# Side-chain chemistry of an antibody Fv designed against an XRE family regulator

A surface that mixes acidic, basic and aromatic side chains is a demanding partner, because a binder must offset the cost of stripping water from polar groups while fitting the nonpolar ones beside them. The target here, an XRE family transcriptional regulator from Bacteroidales (possibly one domain of it), presents such a surface to an antibody Fv. Nothing is measured experimentally: all structures and effects on binding are computed.

Target sequence: MKSKIRLYVIDNIKKRRLDNEWSQRYLGDCLNVSQGFIQKIENPKSDKSYNIDHLNELAKIFKCSIKDFFPDIPL

Starting Fv: VH: QVQLQESGAGLVKPSETLSLTCGVAGGSMSGHTWSWIRQPPGKGLEWIGEITHIGRARYNPSLKSRVTISVDTSKSQFSLKLSSVTAADTAVYYCARLGPDDVTDESKEYWGQGTLVTVSS VL: DIQMTQSPSILSASVGDRVTITCRASQSISKSLAWYQQKPGKAPTLVIYDATKLQSGVPSRFSGTESGTEFTLTISSLQPDDFATYYCQQYYDQPLTFGQGTKLEIK

Co-folded model of the target and the binder:
């Protein structure tokens, strides 16, 4: 089970992916990870989440701040 | 709506470089992965690799030392180069946009018609 | 690399038969499996994706199942248009890999 902060970050990134109409496979290729890796992260029943290096690359891909993935206060 | 068309020489000499281009019509290359697949006559399918519109490529390890996939978004094209070819590289080569469309819960997949490339002296 | 082992290699059947083709993955691929149909001289066409989901425009007599690393394609009542070669393909991890194919022939 994922923590509240992990779910927040993952859901933020998933929304950005879907707003761009990007598939999990496309995002995986952008991050140099498999489609299955993205699938597990986005699956609420999985305990996988993005690491800090992934978030850094995702900020470049989405052209935003790393801070934009996080809430203003702790969850 | 998306249409893919392979082009390039159908005959390549051993030790030379096989070179193909796939033209993409009827849709944007952005947000998708663009693939090359081959099939030797009478045999099964082999994934060669794929590329994103920003130029990030992934290759089958069995071919990685000899293969380059590139993209030119201004021409809506992506291409395949396979160096140092032998008779074993004779195959029908397909370009494709593979994979399910998890965005709409419906997969949209497109293949070119395929082009036979023969490696012969 | 994830190996896809497909059986049988050749399947002889008659119009109206129920046929089943099996594909086994060498490791877990979740539901990231597709089934393709290929007719001579043509590109493969997608039949099933996500292990069990029917591609748009494909007749409802086609179905897919998933149990662990075992996947099946079933045609409930074989029609003349269904005689072709079938391939499974995993898209869980690179390299993307295909089964060796099943040629479905008229008996």
């Amino acid at each position: 089970m994922k923590s509240k902060i992990r779910l927040y970050v993952i859901d933020n990134i998933k929304k950005r992916r879907l707003d761009n109409e990007w598939s999990q496979r496309y995002l995986g290729d952008c991050l140099n990870v498999s489609q299955g890796f993205i699938q597990k992260i986005e699956n609420p029943k999985s305990d996988k989440s993005y690491n800090i290096d992934h978030l850094n690359e995702l900020a470049k891909i989405f052209k935003c701040s790393i801070k934009d993935f996080f809430p203003d206060i702790p969850l | 709506q998306v249409q893919l068309q392979e082009s390039g020489a159908g005959l390549v000499k051993p030790s030379e470089t096989l070179s193909l281009t796939c033209g993409v019509a009827g849709g944007s290359m952005s947000g998708h992965t663009w693939s090359w697949i081959r099939q030797p006559p009478g045999k099964g399918l082999e994934w060669i690799g794929e590329i994103t519109h920003i130029g990030r490529a992934r290759y089958n390890p069995s071919l990685k030392s000899r293969v380059t996939i590139s993209v030119d978004t201004s021409k809506s094209q992506f291409s395949l180069k396979l160096s140092s070819v032998t008779a074993a590289d004779t195959a029908v080569y397909y370009c494709a946009r593979l994979g399910p469309d998890d965005v709409t819960d419906e997969s949209k997949e497109y293949w070119g018609q395929g082009t036979l490339v023969t490696v012969s002296s | 690399d994830i190996q896809m082992t497909q059986s049988p290699s050749i399947l002889s059947a008659s119009v109206g038969d129920r046929v089943t083709i099996t594909c086994r993955a060498s490791q877990s691929i979740s539901k990231s499996l597709a089934w393709y149909q290929q007719k001579p001289g043509k590109a493969p066409t997608l039949v099933i994706y996500d292990a069990t989901k029917l591609q748009s425009g494909v007749p409802s007599r086609f179905s897919g199942t998933e149990s662990g690393t075992e996947f099946t394609l079933t045609i409930s009542s074989l029609q003349p248009d269904d005689f072709a070669t079938y391939y499974c393909q995993q898209y869980y991890d690179q390299p993307l890999t295909f089964g060796q194919g099943t040629k479905l022939e008229i008996k």

Residues are numbered sequentially along each chain, without an antibody numbering scheme. Each variant is made from and compared with the parent sequence, the best design up to that point.

## 1. Heavy H53D and R58N

Together, the CDR-H2 mutations heavy H53D and R58N are predicted to be strongly beneficial. Like the histidine, heavy D53 hydrogen-bonds to target Y26 and lies against it. Heavy N58 replaces a salt bridge to target D29 with a hydrogen bond, keeps a bond to target N32 and loses one to the target V33 backbone. Nearby, heavy I54 gains contact with target C30.

A shorter side chain or reduced positive charge may let the loop settle better, but neither mutation is tested alone. Both enter the parent sequence.

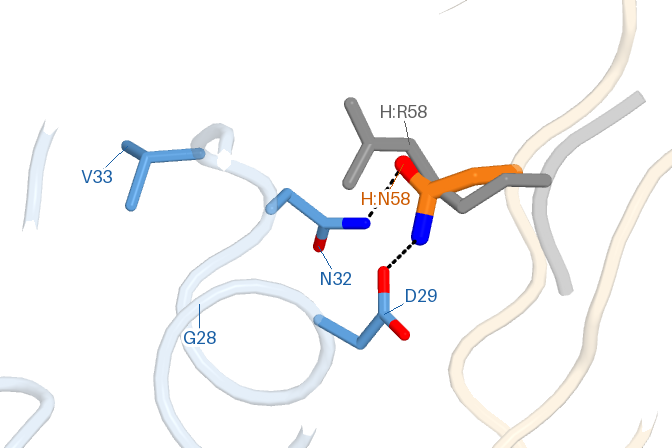
Heavy R58N beside target D29, N32 and V33, with the old side chain gray, the new one orange and target residues blue. The close-ups each come from a single predicted structure, whose polar contacts are dashed; the discussion ignores those that don't recur across predictions.

## 2. Heavy L98R

Heavy L98R, in CDR-H3, is predicted to be severely damaging. The leucine rests against target R25. Arginine keeps that contact and adds a salt bridge to target D29, but places its positive charge close to target R25, and heavy N58 and D102 lose hydrogen bonds. Repulsion and disturbed neighbors probably outweigh the new ion pair, and leucine stays.

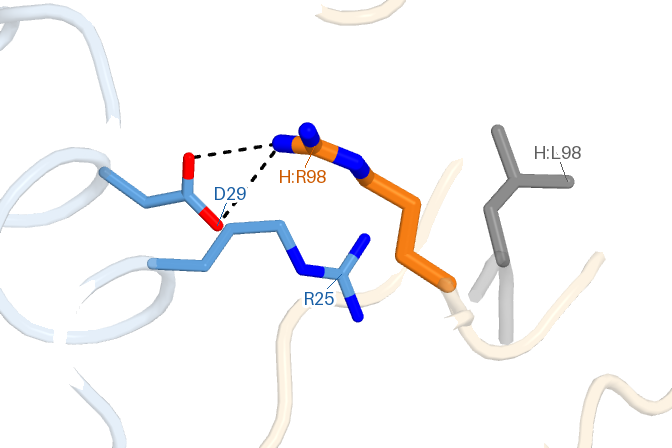
Heavy L98R near target R25 and D29, with the old binder overlaid on the new pose.

## 3. Heavy H32I

In CDR-H1, heavy H32I is predicted to be neutral. Either side chain only grazes target Y26, suggesting that little depends on this position. Contact between heavy L98 and target R25 lapses without evident cost. The parent sequence is unchanged.

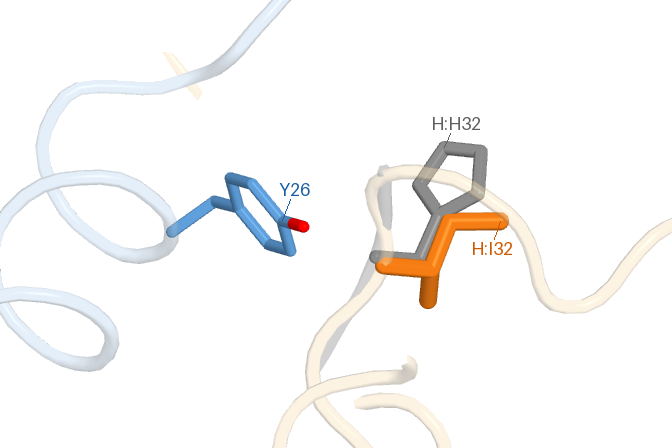
Heavy H32I and target Y26.

## 4. Heavy V103I

Heavy V103I, in CDR-H3, is predicted to be tolerated, without gain. Both residues lie against target E21, W22 and S23, so the extra carbon finds no new partner. Light S30 gains a hydrogen bond to target Q39, but the mutation is not adopted.

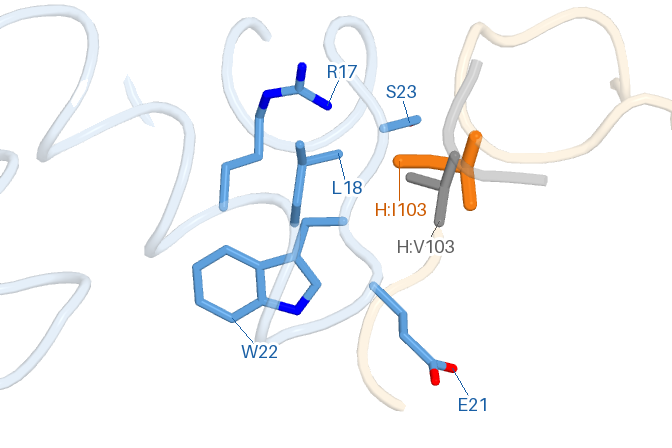
Heavy V103I with target E21, W22 and S23.

## 5. Heavy D53H and N58K

The variant carrying heavy D53H and N58K is far inferior by the score. Heavy H53 still hydrogen-bonds to target Y26 but loses the close packing. Heavy K58, much like the starting arginine, forms a salt bridge to target D29 and reaches the target V33 backbone, while heavy I54 parts from target C30.

This mirrors variant 1 and suggests that histidine at heavy 53 combined with a long cation at heavy 58 suits CDR-H2 poorly. Their separate effects remain unresolved, and neither is kept.

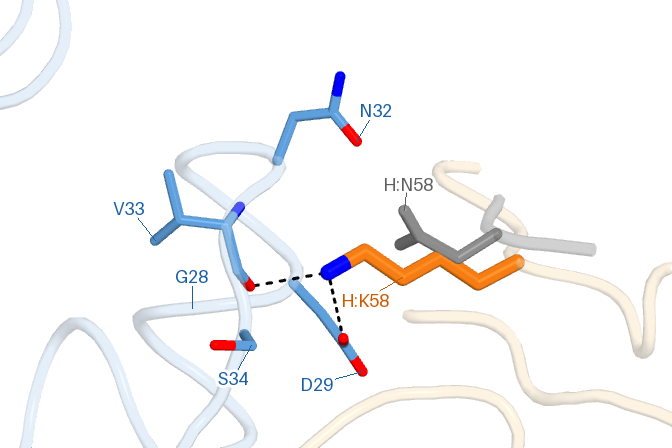
Heavy N58K among target D29, N32 and V33.

## 6. Heavy T33V

Heavy T33V, in CDR-H1, is computed to be favorable. Threonine hydrogen-bonds to target D29, whereas valine, with a methyl in place of the hydroxyl, sits against target R25 and Y26. Heavy N58 also loses its bond to target D29, while light S30 and S32 gain bonds to target Q39. Nonpolar contact may be worth more here than a hydroxyl that must shed water to bond. The mutation joins the parent sequence.

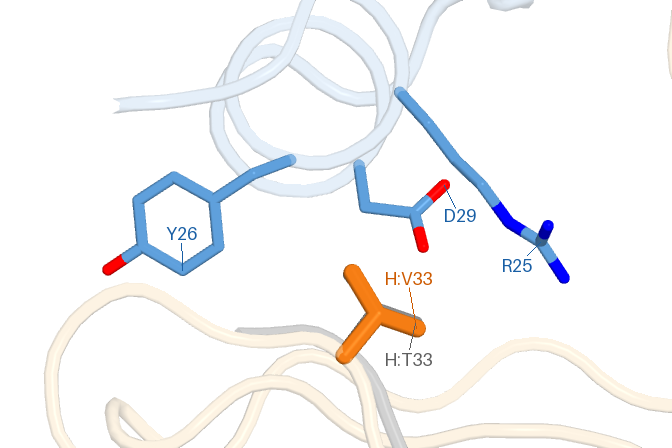
Heavy T33V beside target R25, Y26 and D29.

## 7. Heavy H32Y

Heavy H32Y is predicted to be neutral. The larger ring, like histidine, only brushes target Y26, consistent with a position at the edge of the interface. Light S32 loses its bond to target Q39 with no clear penalty. Histidine is retained.

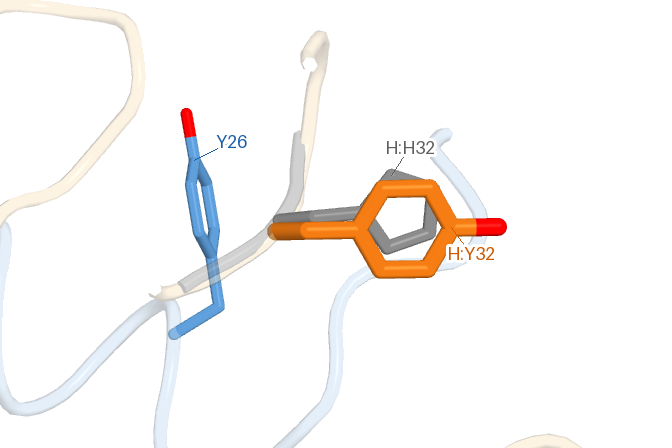
Heavy H32Y and target Y26.

## 8. Heavy D102S

The CDR-H3 mutation heavy D102S is predicted to be tolerated, with no improvement. Aspartate forms a salt bridge with target R17 and bonds to the target Q24 backbone, but also lies near the negative target E42. Serine makes no stable contact. Lost attraction and relieved repulsion may roughly cancel, and the parent sequence stands.

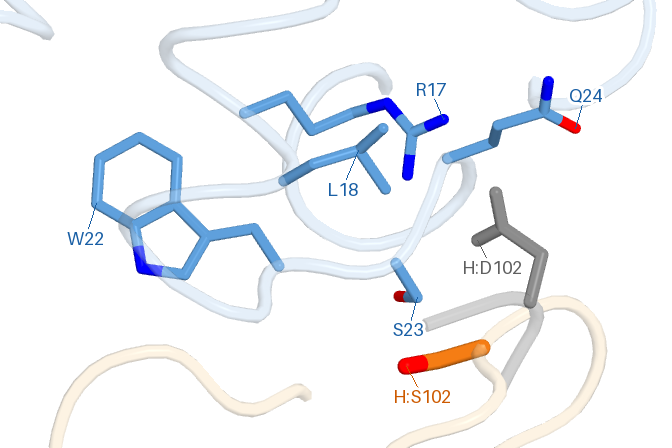
Heavy D102S near target R17, S23 and Q24.

## 9. Heavy G31D and G99D

Pairing heavy G31D in CDR-H1 with heavy G99D in CDR-H3 is predicted to be deleterious. Heavy D31 gains a hydrogen bond and packing with target W22, which glycine scarcely reaches. Heavy D99, however, loses the glycine's backbone bond to target R25, and heavy D102 and V103 also lose contacts. CDR-H3 may need the small size or flexibility of glycine, although either mutation could be responsible. Both are discarded.

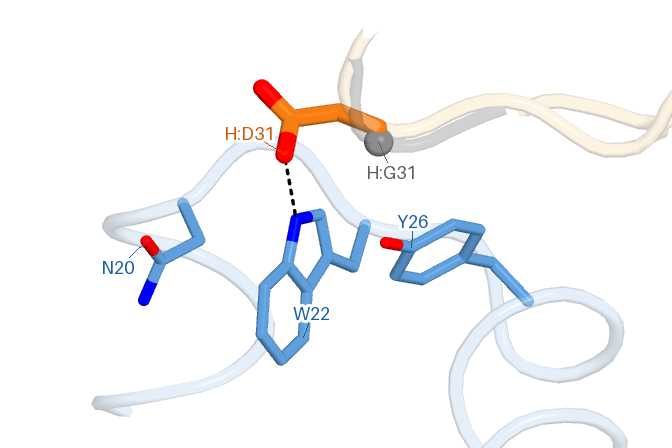
Heavy G31D with target N20, W22 and Y26.

## 10. Light P95F

Light P95F, in CDR-L3, is predicted to be advantageous. Proline has no stable target contact and phenylalanine only skims target R25, so direct contact hardly explains the gain. Elsewhere, heavy D101 takes over from heavy D102 in bonding to the target Q24 backbone, and heavy N58 regains its bond to target D29, while heavy V33 and L98 lose packing with target R25. The effect may be indirect, through repositioned loops. The parent sequence now includes light F95.

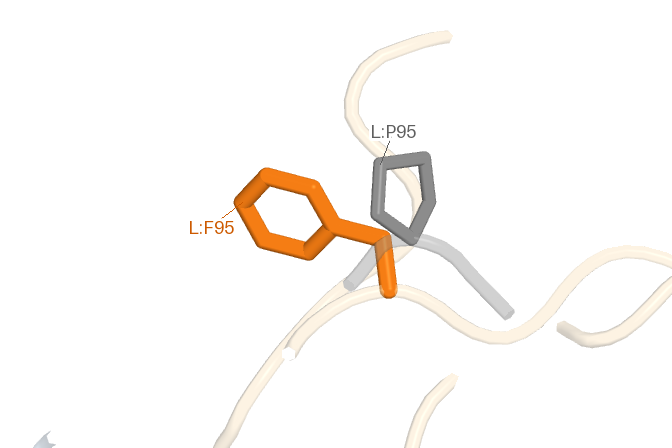
Light P95F, with no target residue near enough to draw.

## 11. Heavy H32K and D102S

Heavy H32K with D102S is level with the parent sequence by the score. Lysine makes only glancing contact with target E21 and Y26, and serine again gives up the salt bridge to target R17. The result fits the earlier tolerance at both positions, and neither mutation is carried forward.

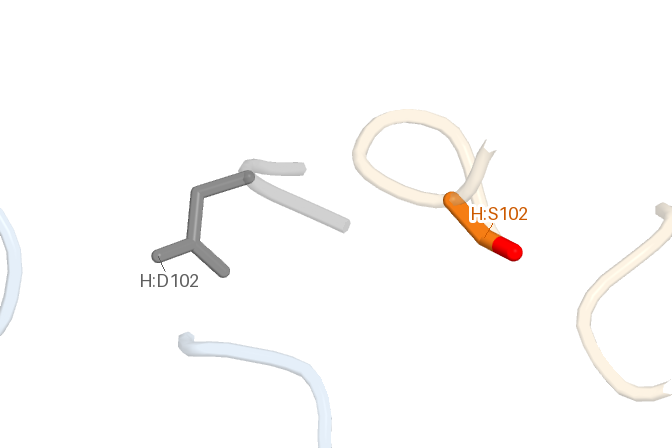
Heavy D102S, with the old binder overlaid on the new pose and no target residue near enough to draw.

## 12. Heavy N58T

Heavy N58T is predicted to be neutral. Asparagine hydrogen-bonds to target D29, which threonine scarcely reaches. That bond therefore seems dispensable, and being compact and uncharged may matter more at this position. Asparagine stays.

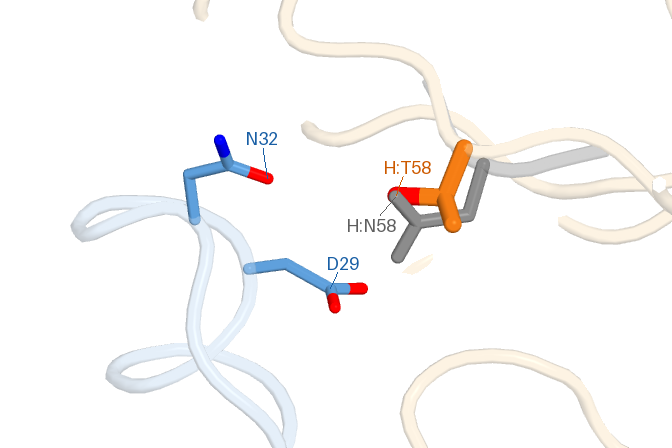
Heavy N58T beside target D29 and N32.

## 13. Heavy I54V

In CDR-H2, heavy I54V is predicted to be tolerated but brings no advantage. The shorter valine largely withdraws from target C30, while heavy V103 gains contact with target E21, W22 and S23, perhaps in compensation. Isoleucine is retained.

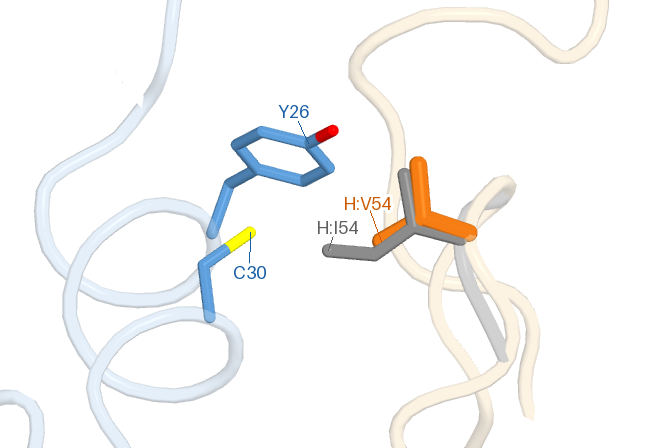
Heavy I54V with target Y26 and C30.

## 14. Heavy I54Y

Heavy I54Y is computed to be unfavorable. Tyrosine lies against target C30 as isoleucine does, so the contacts do not explain the loss. Since valine is tolerated, the position may prefer a modest aliphatic group to a bulky, polar-tipped ring. The mutation is dropped.

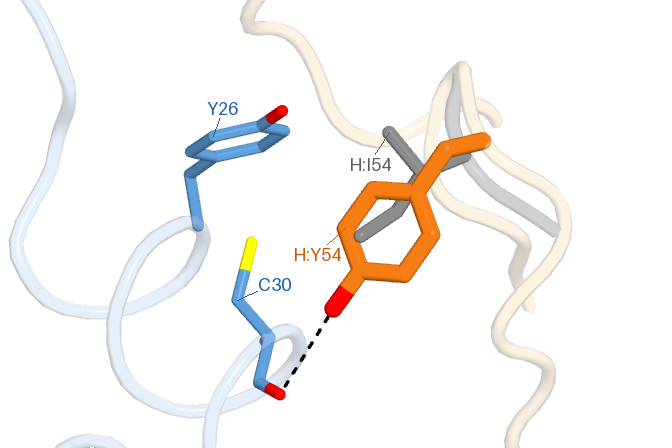
Heavy I54Y with target Y26 and C30.

## 15. Light Y91F and Q94R

The CDR-L3 mutations light Y91F and Q94R are together predicted to be neutral. Phenylalanine preserves the packing against target Q35. Arginine, like glutamine, hydrogen-bonds to target N32 and lies along target V33 and S34. Both positions bond to target R25 through their backbones, which may explain the tolerance. The parent sequence is unchanged.

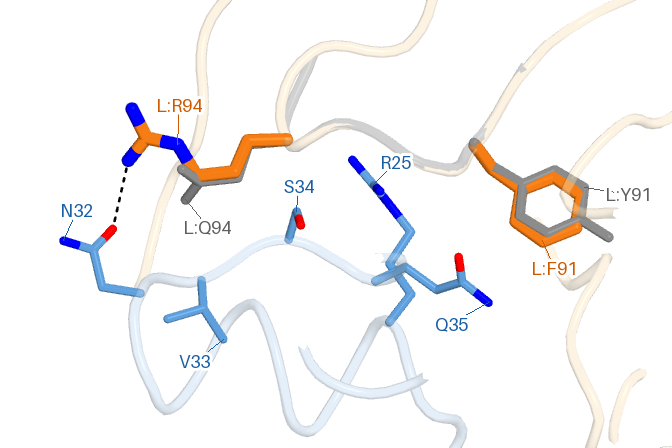
Light Y91F and Q94R with target R25, N32, V33, S34 and Q35.

## 16. Heavy D102E

Heavy D102E is neither superior nor inferior by the score. Glutamate keeps the salt bridge to target R17 and avoids target E42, but loses contact with target Q24. As with serine, the exchange seems to matter little, and aspartate remains.

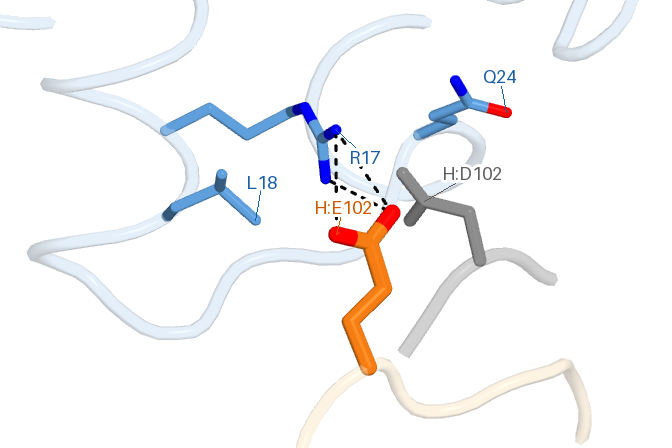
Heavy D102E near target R17, L18 and Q24, with the old binder overlaid on the new pose.

## The final design and what the target wants

The best design is variant 10, which carries heavy T33V, H53D and R58N with light P95F. It is far superior to the starting Fv by the score, and its interface is predicted with confidence.

Final Fv: VH: QVQLQESGAGLVKPSETLSLTCGVAGGSMSGHVWSWIRQPPGKGLEWIGEITDIGRANYNPSLKSRVTISVDTSKSQFSLKLSSVTAADTAVYYCARLGPDDVTDESKEYWGQGTLVTVSS VL: DIQMTQSPSILSASVGDRVTITCRASQSISKSLAWYQQKPGKAPTLVIYDATKLQSGVPSRFSGTESGTEFTLTISSLQPDDFATYYCQQYYDQFLTFGQGTKLEIK

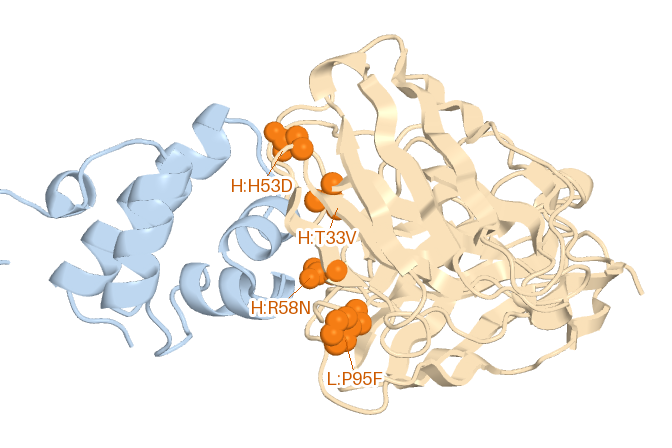
The final complex, with the target pale blue, the binder pale orange and side chains that differ from the start as orange spheres.

The predictions favor an interface built around target R25, Y26 and D29. Target R25 is held by a salt bridge from heavy E50, packing from light L96 and backbone hydrogen bonds from CDR-L3. Target Y26 is best met by a small nonpolar residue at heavy 33, alongside heavy T52 and an aspartate at heavy 53, the latter paired with a compact neutral residue at heavy 58 near target D29. A branched aliphatic residue suits heavy 54, and phenylalanine is preferred to proline at light 95. Heavy D101 adds hydrogen bonds to the target backbone, and light S30 and S32 to target Q39.

Heavy 32, 102 and 103 and light 91 and 94 accept the replacements tried. The predictions disfavor arginine at heavy 98 beside target R25, tyrosine at heavy 54, aspartates replacing heavy G31 and G99 together, and histidine at heavy 53 combined with a long cation at heavy 58. A salt bridge to target D29 is not by itself a sign of stronger predicted binding.